# Side-chain substitutions in a minibinder against a bacterial GTP pyrophosphokinase

The site on this bacterial GTP pyrophosphokinase is largely helical and mixes nonpolar side chains with polar and charged ones. A binder must match that uneven surface without burying charges that lack a partner. All structures and binding effects described here are computed, not measured.

Target sequence: MIPYQKSKEIEKAIVFLVQAISTSGNNPKPVILHSILVGLSLTKLNYPIHVAQAGFLHDTIEDSKTNIENIKKQFGDKVAKIVAACTYDRSIQNKTEQYKDAVRRAAEAGKDALIVMAADLIQNEPYYNQEDFTQYPWDKMTYFLGFAESVLKNEPIWKNLEIIKQKVHDAHQK

Starting design, 77 residues: GRRRDRELDFLVRQLYRALRELLELGMDFRPFVKLLFKAFFADQPGYDSDEILERFEALSDDDELAEFFDAFEAFLR

Predicted structure:
Amino acid sequence: MIPYQKSKEIEKAIVFLVQAISTSGNNPKPVILHSILVGLSLTKLNYPIHVAQAGFLHDTIEDSKTNIENIKKQFGDKVAKIVAACTYDRSIQNKTEQYKDAVRRAAEAGKDALIVMAADLIQNEPYYNQEDFTQYPWDKMTYFLGFAESVLKNEPIWKNLEIIKQKVHDAHQK
Amino acid sequence: GRRRDRELDFLVRQLYRALRELLELGMDFRPFVKLLFKAFFADQPGYDSDEILERFEALSDDDELAEFFDAFEAFLR
Repeated sequence: MIPYQKSKEIEKAIVFLVQAISTSGNNPKPVILHSILVGLSLTKLNYPIHVAQAGFLHDTIEDSKTNIENIKKQFGDKVAKIVAACTYDRSIQNKTEQYKDAVRRAAEAGKDALIVMAADLIQNEPYYNQEDFTQYPWDKMTYFLGFAESVLKNEPIWKNLEIIKQKVHDAHQK
Repeated sequence: GRRRDRELDFLVRQLYRALRELLELGMDFRPFVKLLFKAFFADQPGYDSDEILERFEALSDDDELAEFFDAFEAFLR
């Protein structure tokens, strides 16, 4: 059981997420469900509330009309900095370079941003695993791990990330 | 077709996971169930959102919610 005050902070982020995405239109995956699971996984791992909130909100700038100032006003600078780092720079045309840019910015923003990106990768796994692991973004995982291993290897979330890596390796050997 | 059926089954499982996690954390998930379904069906317009939302509303407490998702998942198979 989490403390009442922490549960109110989580509720605030979920309400904001739902309101922000409810006007986004057609989406090929349930962004709200995904984002809730990202934030809840960070909560279960006992990360600080600003990290969990950034997890709930990590796609709100990408997938809604939410801007960085909306997040700063309601959740503060720490949350806004993480969400900004997780938001793609759409001026970068190549999708692989766009992803690499976001990983580099998250690494620059600090450990908390890399933790949120790790949670996102972990919670994306069920979407790729519907058919087979051959569609899993192994190149993105490898690039992310190049930045994340030295920073995150002693974090609780690291074990979950390694489990996903092993599943992809096992699927590719068949 | 088969893609739509697998997608819907997956979405129901993700809904169940999210609601289970909220319950296990001791949060009041019921206000979120309504908002979540409205947002989801606005985002995914191929489903009958009014009927699903009414069924969630009629069944919303901890035990009934779990039974609702089990029945909903079975219906979708």

The binder faces the site with its first two helices and adjoining loops. Every substitution is in the binder, and each variant is built from and compared with the best design so far.

## 1. L15P and F40W

Leu15 in helix 1 rests on target Leu33, while Phe40 in helix 2 has no consistent target contact. The variant comes out far behind in the prediction and has no reliable docked arrangement. Proline lacks the backbone NH needed within a helix, making it the likelier cause, although the bulky tryptophan may contribute.

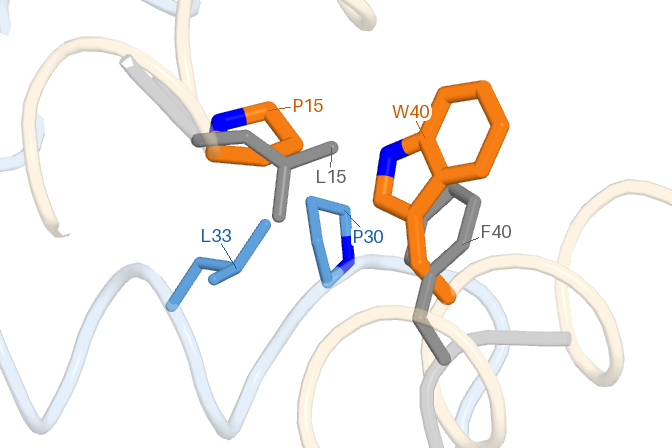
L15P and F40W with target Pro30 and Leu33, showing old side chains in gray, new ones in orange and target residues in blue. Each close-up shows one of several predicted models, with close polar atoms joined by dashes; a bond that most other predictions lack is treated as absent in the text.

## 2. F32I and L36I

In helix 2, Phe32 lies against target Glu11 and Ile14, and Leu36 grazes target Val18, Ile32, Leu33 and Ile36. Predicted binding is essentially unchanged, and neither substitution is kept. Binder Ile32 retains the ring's partners, and binder Ile36 settles against target Ile36. An aromatic ring therefore seems dispensable at position 32.

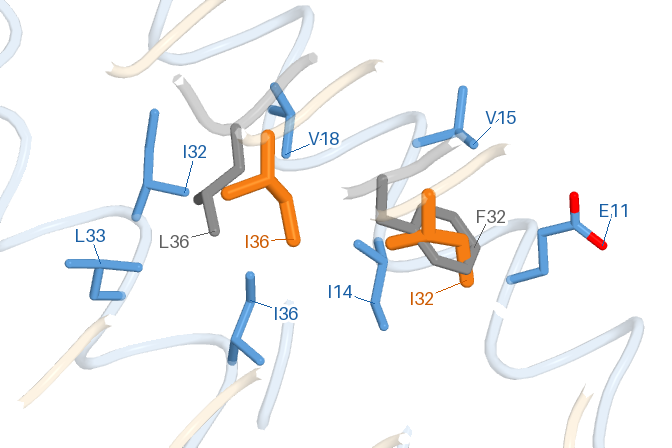
F32I and L36I with target Glu11, Ile14, Val18 and Ile36.

## 3. Q14L and A18V

Both positions lie in helix 1 and touch the target only lightly: Gln14 at Leu33, Leu37, Pro126 and Tyr127, and Ala18 at Leu33, Ile36, Leu37 and Leu40. The pair is predicted to stabilize the complex and is carried forward.

Leu14 now packs against target Pro30, Leu33, Leu37 and Pro126, and Val18 against Leu33, Ile36 and Leu37. Replacing a polar amide and enlarging a methyl group probably fills this hydrophobic patch better, though the two effects are not separated.

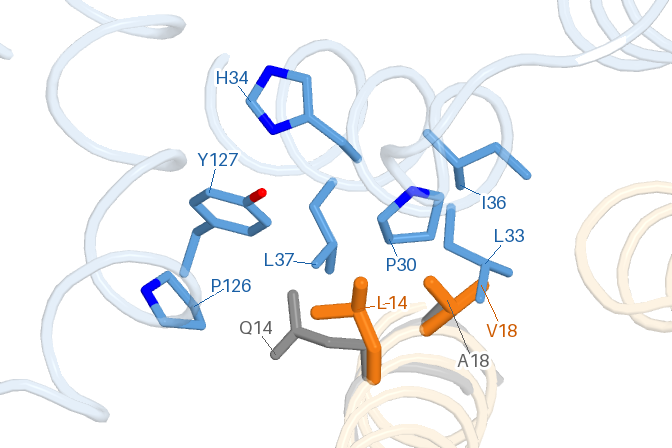
Q14L and A18V with target Pro30, Leu33, Ile36, Leu37 and Pro126.

## 4. L25F and F32W

Leu25, at the end of helix 1, touches target Thr43 and forms a backbone hydrogen bond with target Ile2. Phe32 contacts target Glu11 and Ile14. This variant ranks worse.

Phe25 reaches target Ile2, Leu40, Thr43 and Lys44, but the hydrogen bond disappears, as does binder Met27's contact with Ile2. Trp32 trades target Ile14 for Val15. The larger rings may displace the target's N-terminal segment.

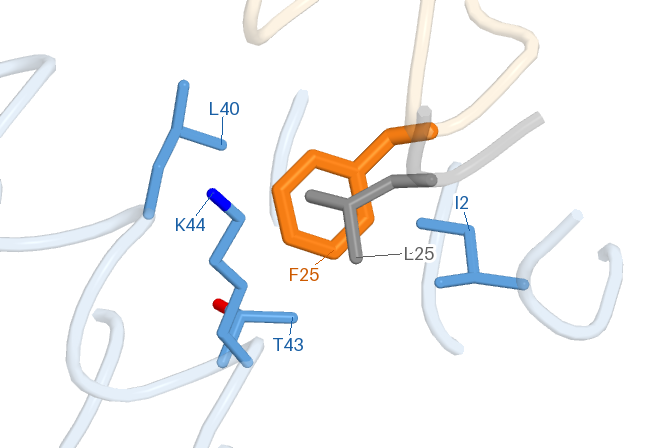
L25F with target Ile2, Leu40, Thr43 and Lys44.

## 5. L25W and G26A

Leu25 again gives way, at its site by target Ile2 and Thr43, along with the loop residue Gly26, which brushes target Met1. Predicted binding is greatly reduced, and the binder cannot be placed with confidence. Tryptophan may be too large here, or the turn out of helix 1 may need backbone angles that suit glycine.

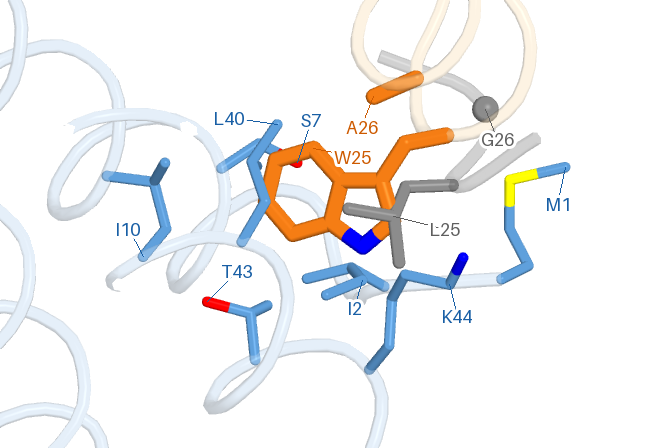
L25W and G26A with target Met1, Ile2, Thr43 and Lys44.

## 6. L25R and L35Q

These substitutions replace Leu25, beside target Ile2 and Thr43, and Leu35, which sits in helix 2 against target Val15 and Val18. The result ranks far worse, with no dependable model of the complex. Arginine would put a positive charge near target Lys44, and glutamine an amide against valines. Either could be costly.

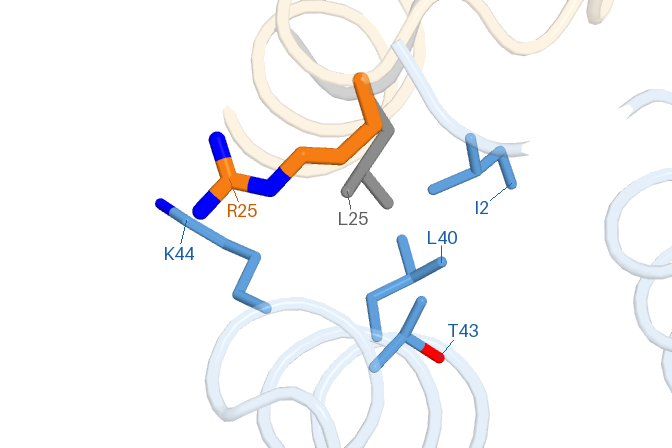
L25R laid onto the earlier design's pose, with target Ile2, Leu40, Thr43 and Lys44.

## 7. R17Q and L35V

Arg17 in helix 1 leans on target Leu37 and hydrogen-bonds to Gln123, while Leu35 covers target Val15 and Val18. The prediction shows little difference, so the best design so far stands.

Gln17 keeps Leu37 but loses the hydrogen bond, and Val35 keeps only Val18. New contacts from binder Lys38, Ala42 and Asp43 to target Val18, Ser22 and Pro30, respectively, may compensate.

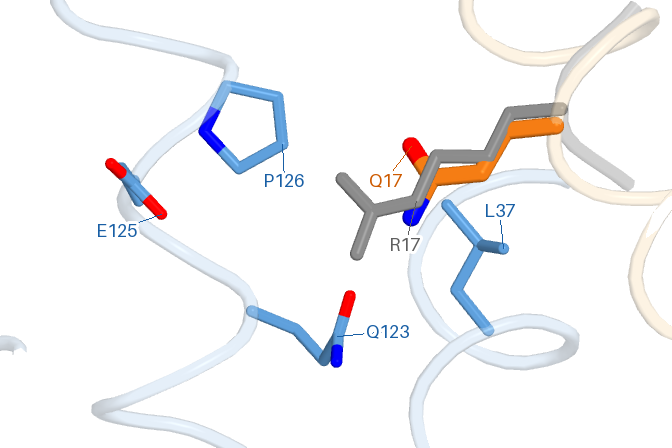
R17Q with target Leu37, Gln123, Glu125 and Pro126.

## 8. L22M and L35F

Leu22 in helix 1 meets target Leu40, and Leu35 meets target Val15 and Val18. The variant ranks about level and is set aside. Met22 and Phe35 retain the same partners, suggesting that both positions accept nonpolar side chains of different shapes.

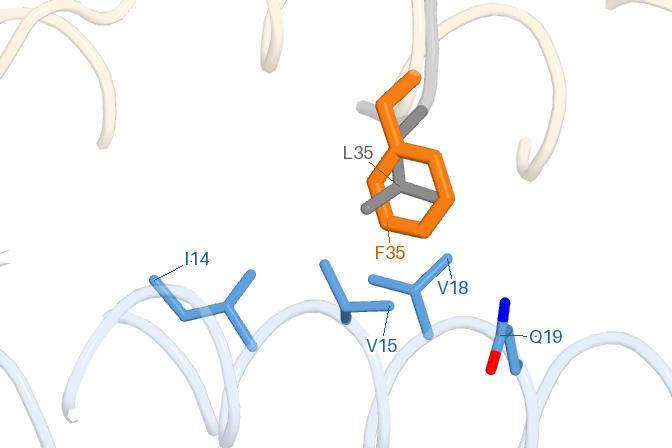
L35F with target Ile14, Val15, Val18 and Gln19.

## 9. L14S and E21R

Leu14 spans target Pro30, Leu33, Leu37 and Pro126, and Glu21 in helix 1 forms a salt bridge with target Lys44. Together the substitutions are predicted to destabilize the complex, and they are dropped.

Ser14 reaches only Leu33, while Arg21 lies against target Leu40 with the salt bridge gone. Lost hydrophobic packing and charge reversal beside a lysine are both plausible causes.

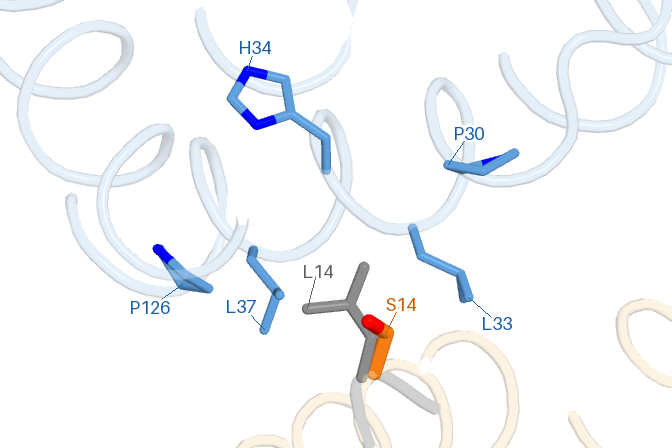
L14S with target Pro30, Leu33, Leu37 and Pro126.

## 10. F40A and D43F

In the best design so far, Phe40 contacts target Leu33, whereas Asp43, in the loop after helix 2, has no regular partner. Predicted binding stays about the same, and the pair is not adopted.

Ala40 only skims Leu33. Phe43 lies along target Ser22, Gly25 and Asn27, and binder Ala39 gains a backbone hydrogen bond to Asn27. The gains and losses may cancel, or both may matter little.

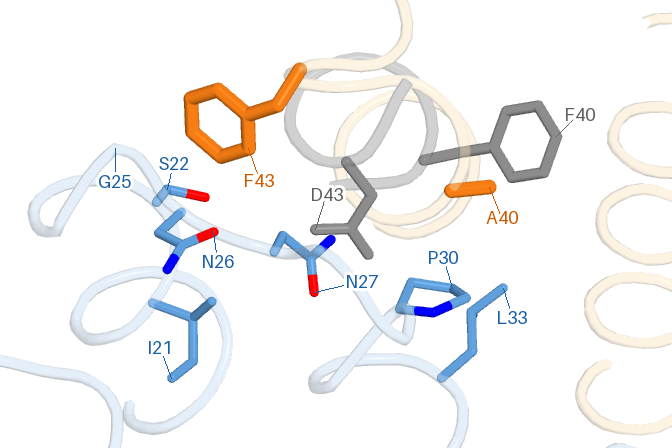
D43F and F40A with target Ser22, Gly25, Asn27 and Leu33.

## 11. L11M and M27I

Leu11 in helix 1 lightly touches target Pro30 and Leu33, and the loop residue Met27 nestles against target Ile2, Ser7 and Ile10. The variant comes out neither ahead nor behind in the prediction and is not retained. Met11 remains marginal, and Ile27 loses Ser7 but keeps both isoleucines, which are probably the more important partners.

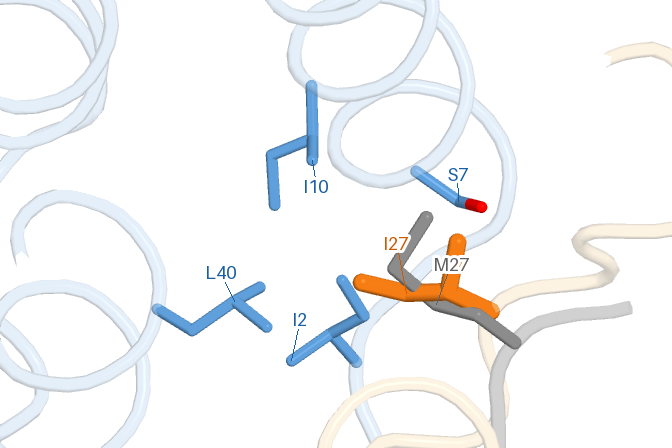
M27I with target Ile2, Ser7, Ile10 and Leu40.

## 12. V18A and D43L

Binder Val18 sits among target Leu33, Ile36 and Leu37, and Asp43 has no lasting target contact. This combination ranks far worse.

Ala18 holds only Leu37, while Leu43 finds target Ile32. Because position 43 accepted phenylalanine, the underfilled space at position 18 is the likelier explanation, though it is not tested alone.

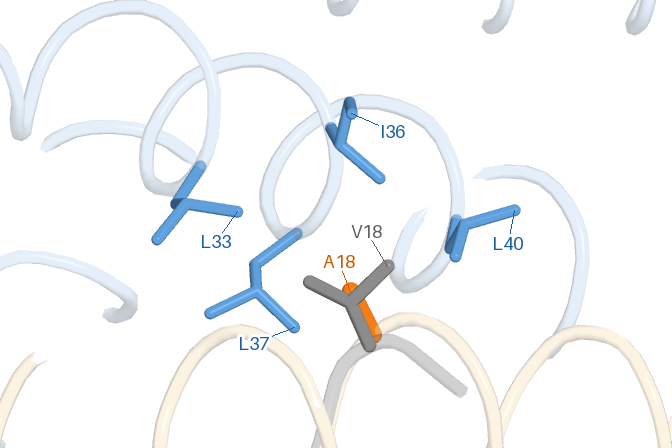
V18A with target Leu33, Ile36, Leu37 and Leu40.

## 13. L23K and D43T

Neither Leu23 in helix 1 nor Asp43 in the loop steadily engages the target. Predicted binding hardly moves, and both original residues stay. Lys23 remains off the interface, and Thr43 picks up target Asn27 without evident benefit, consistent with tolerant, peripheral positions.

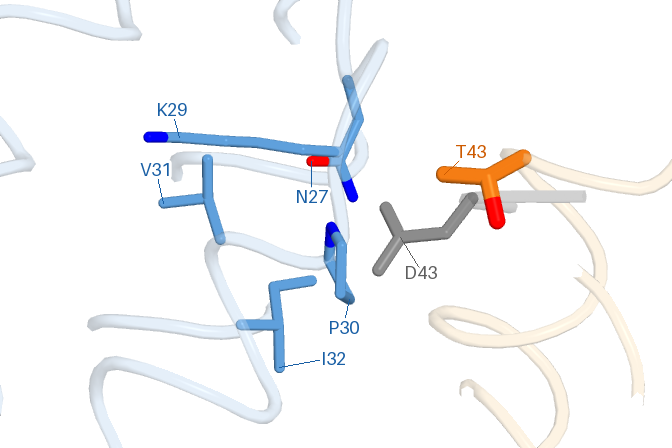
D43T with target Asn27, Lys29, Pro30 and Ile32.

## 14. R17Q and A39G

Arg17 contacts target Leu37 and Gln123, and Ala39 in helix 2 grazes target Val18, Ser22 and Ile32. The ranking is about the same, leaving the best design so far in place.

Gly39 stays in light contact, and Gln17 again loses the Gln123 hydrogen bond. Binder Ala42 gains target Ser22, and Asp43 hydrogen-bonds to the backbone of target Ile32. As in variant 7, the arginine's bond appears expendable, at least when other contacts form.

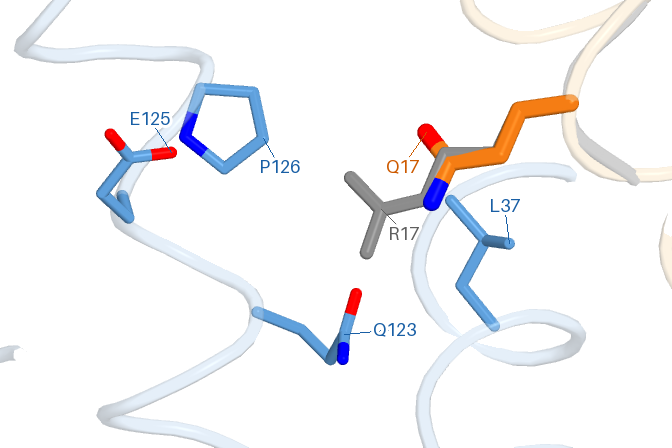
R17Q with target Leu37, Gln123, Glu125 and Pro126.

## 15. F10N and V18M

In helix 1, Phe10 covers target Pro30, Pro126 and Tyr127, and binder Val18 contacts target Leu33, Ile36 and Leu37. Predicted binding is reduced, so neither substitution is kept.

Asn10 loses the ring's partners and merely brushes target Gln130, while Met18 loses Leu37. Removing aromatic packing against proline and tyrosine could explain the decline, as could methionine's poorer fit where compact valine sat.

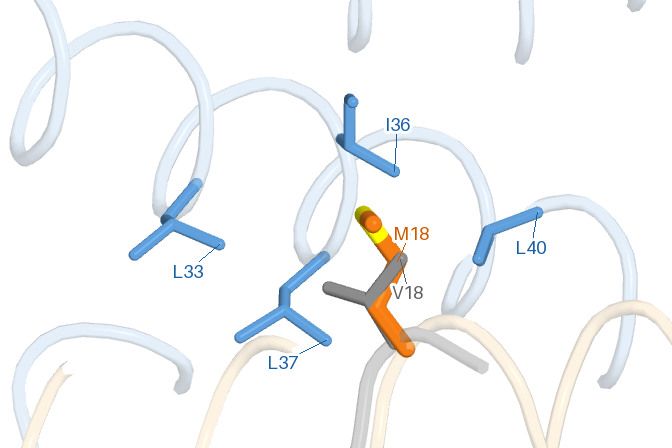
V18M with target Leu33, Ile36, Leu37 and Leu40.

## 16. F40V and A42E

Phe40 rests against target Leu33, and Ala42, in the following loop, has no persistent target contact. The variant comes out ahead in the prediction, and both substitutions are kept.

Val40 still touches Leu33, and Glu42 gains no steady partner, so these contacts do not explain the improvement. A better fit for valine or a longer-range attraction between glutamate and target Lys29 is possible, but speculative.

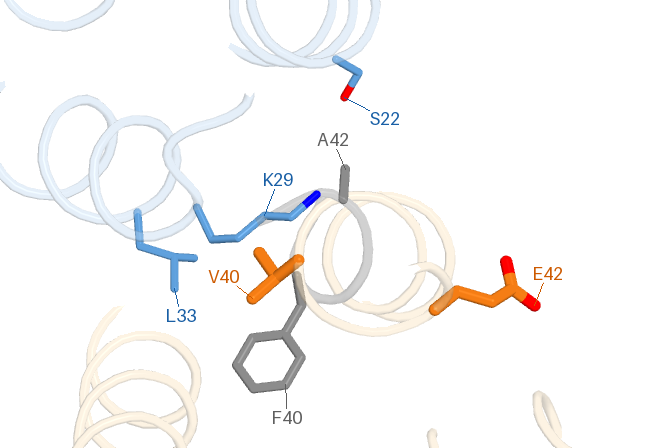
F40V and A42E with target Ser22, Lys29 and Leu33.

## Final design and what the target favors

The best design overall carries Q14L, A18V, F40V and A42E. It ranks far better than the start and has a confidently predicted interface.

Final sequence: GRRRDRELDFLVRLLYRVLRELLELGMDFRPFVKLLFKAVFEDQPGYDSDEILERFEALSDDDELAEFFDAFEAFLR

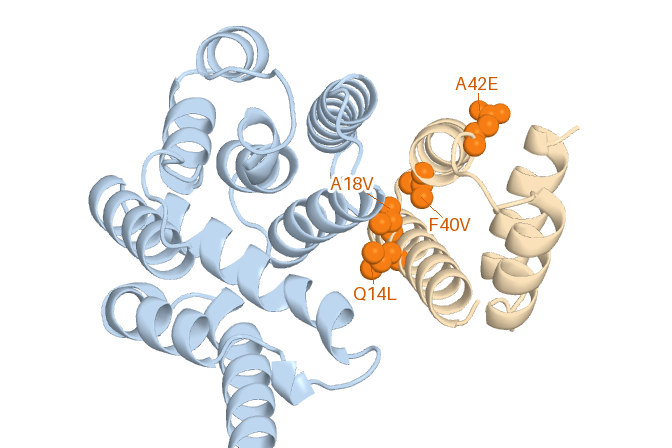
The final complex, with the target in pale blue, the binder in pale orange and side chains that differ from the start as orange spheres.

Because substitutions come in pairs, preferences at single positions are inferences. The predictions favor a hydrophobic helix 1 face over target Leu33, Ile36, Leu37 and Pro126, with binder Leu14 and Val18 at its center and Leu15 alongside. At one end, they favor the ring of binder Phe10 against target Pro126 and Tyr127. At the other, they favor binder Glu21 paired with target Lys44, and Leu25 and Gly26 beside the target's N-terminus.

Binder positions 22, 27, 32, 35 and 36 supply nonpolar contacts with some freedom of shape, and the Val40 and Glu42 combination is favored for unclear reasons. Positions 17, 23 and 39 appear more permissive.

The predictions argue against proline within helix 1, small or polar residues at binder positions 10 and 14, and alanine or methionine at 18. They also disfavor aromatic bulk at 25, a polar group at 35, and positive charge facing target Lys44.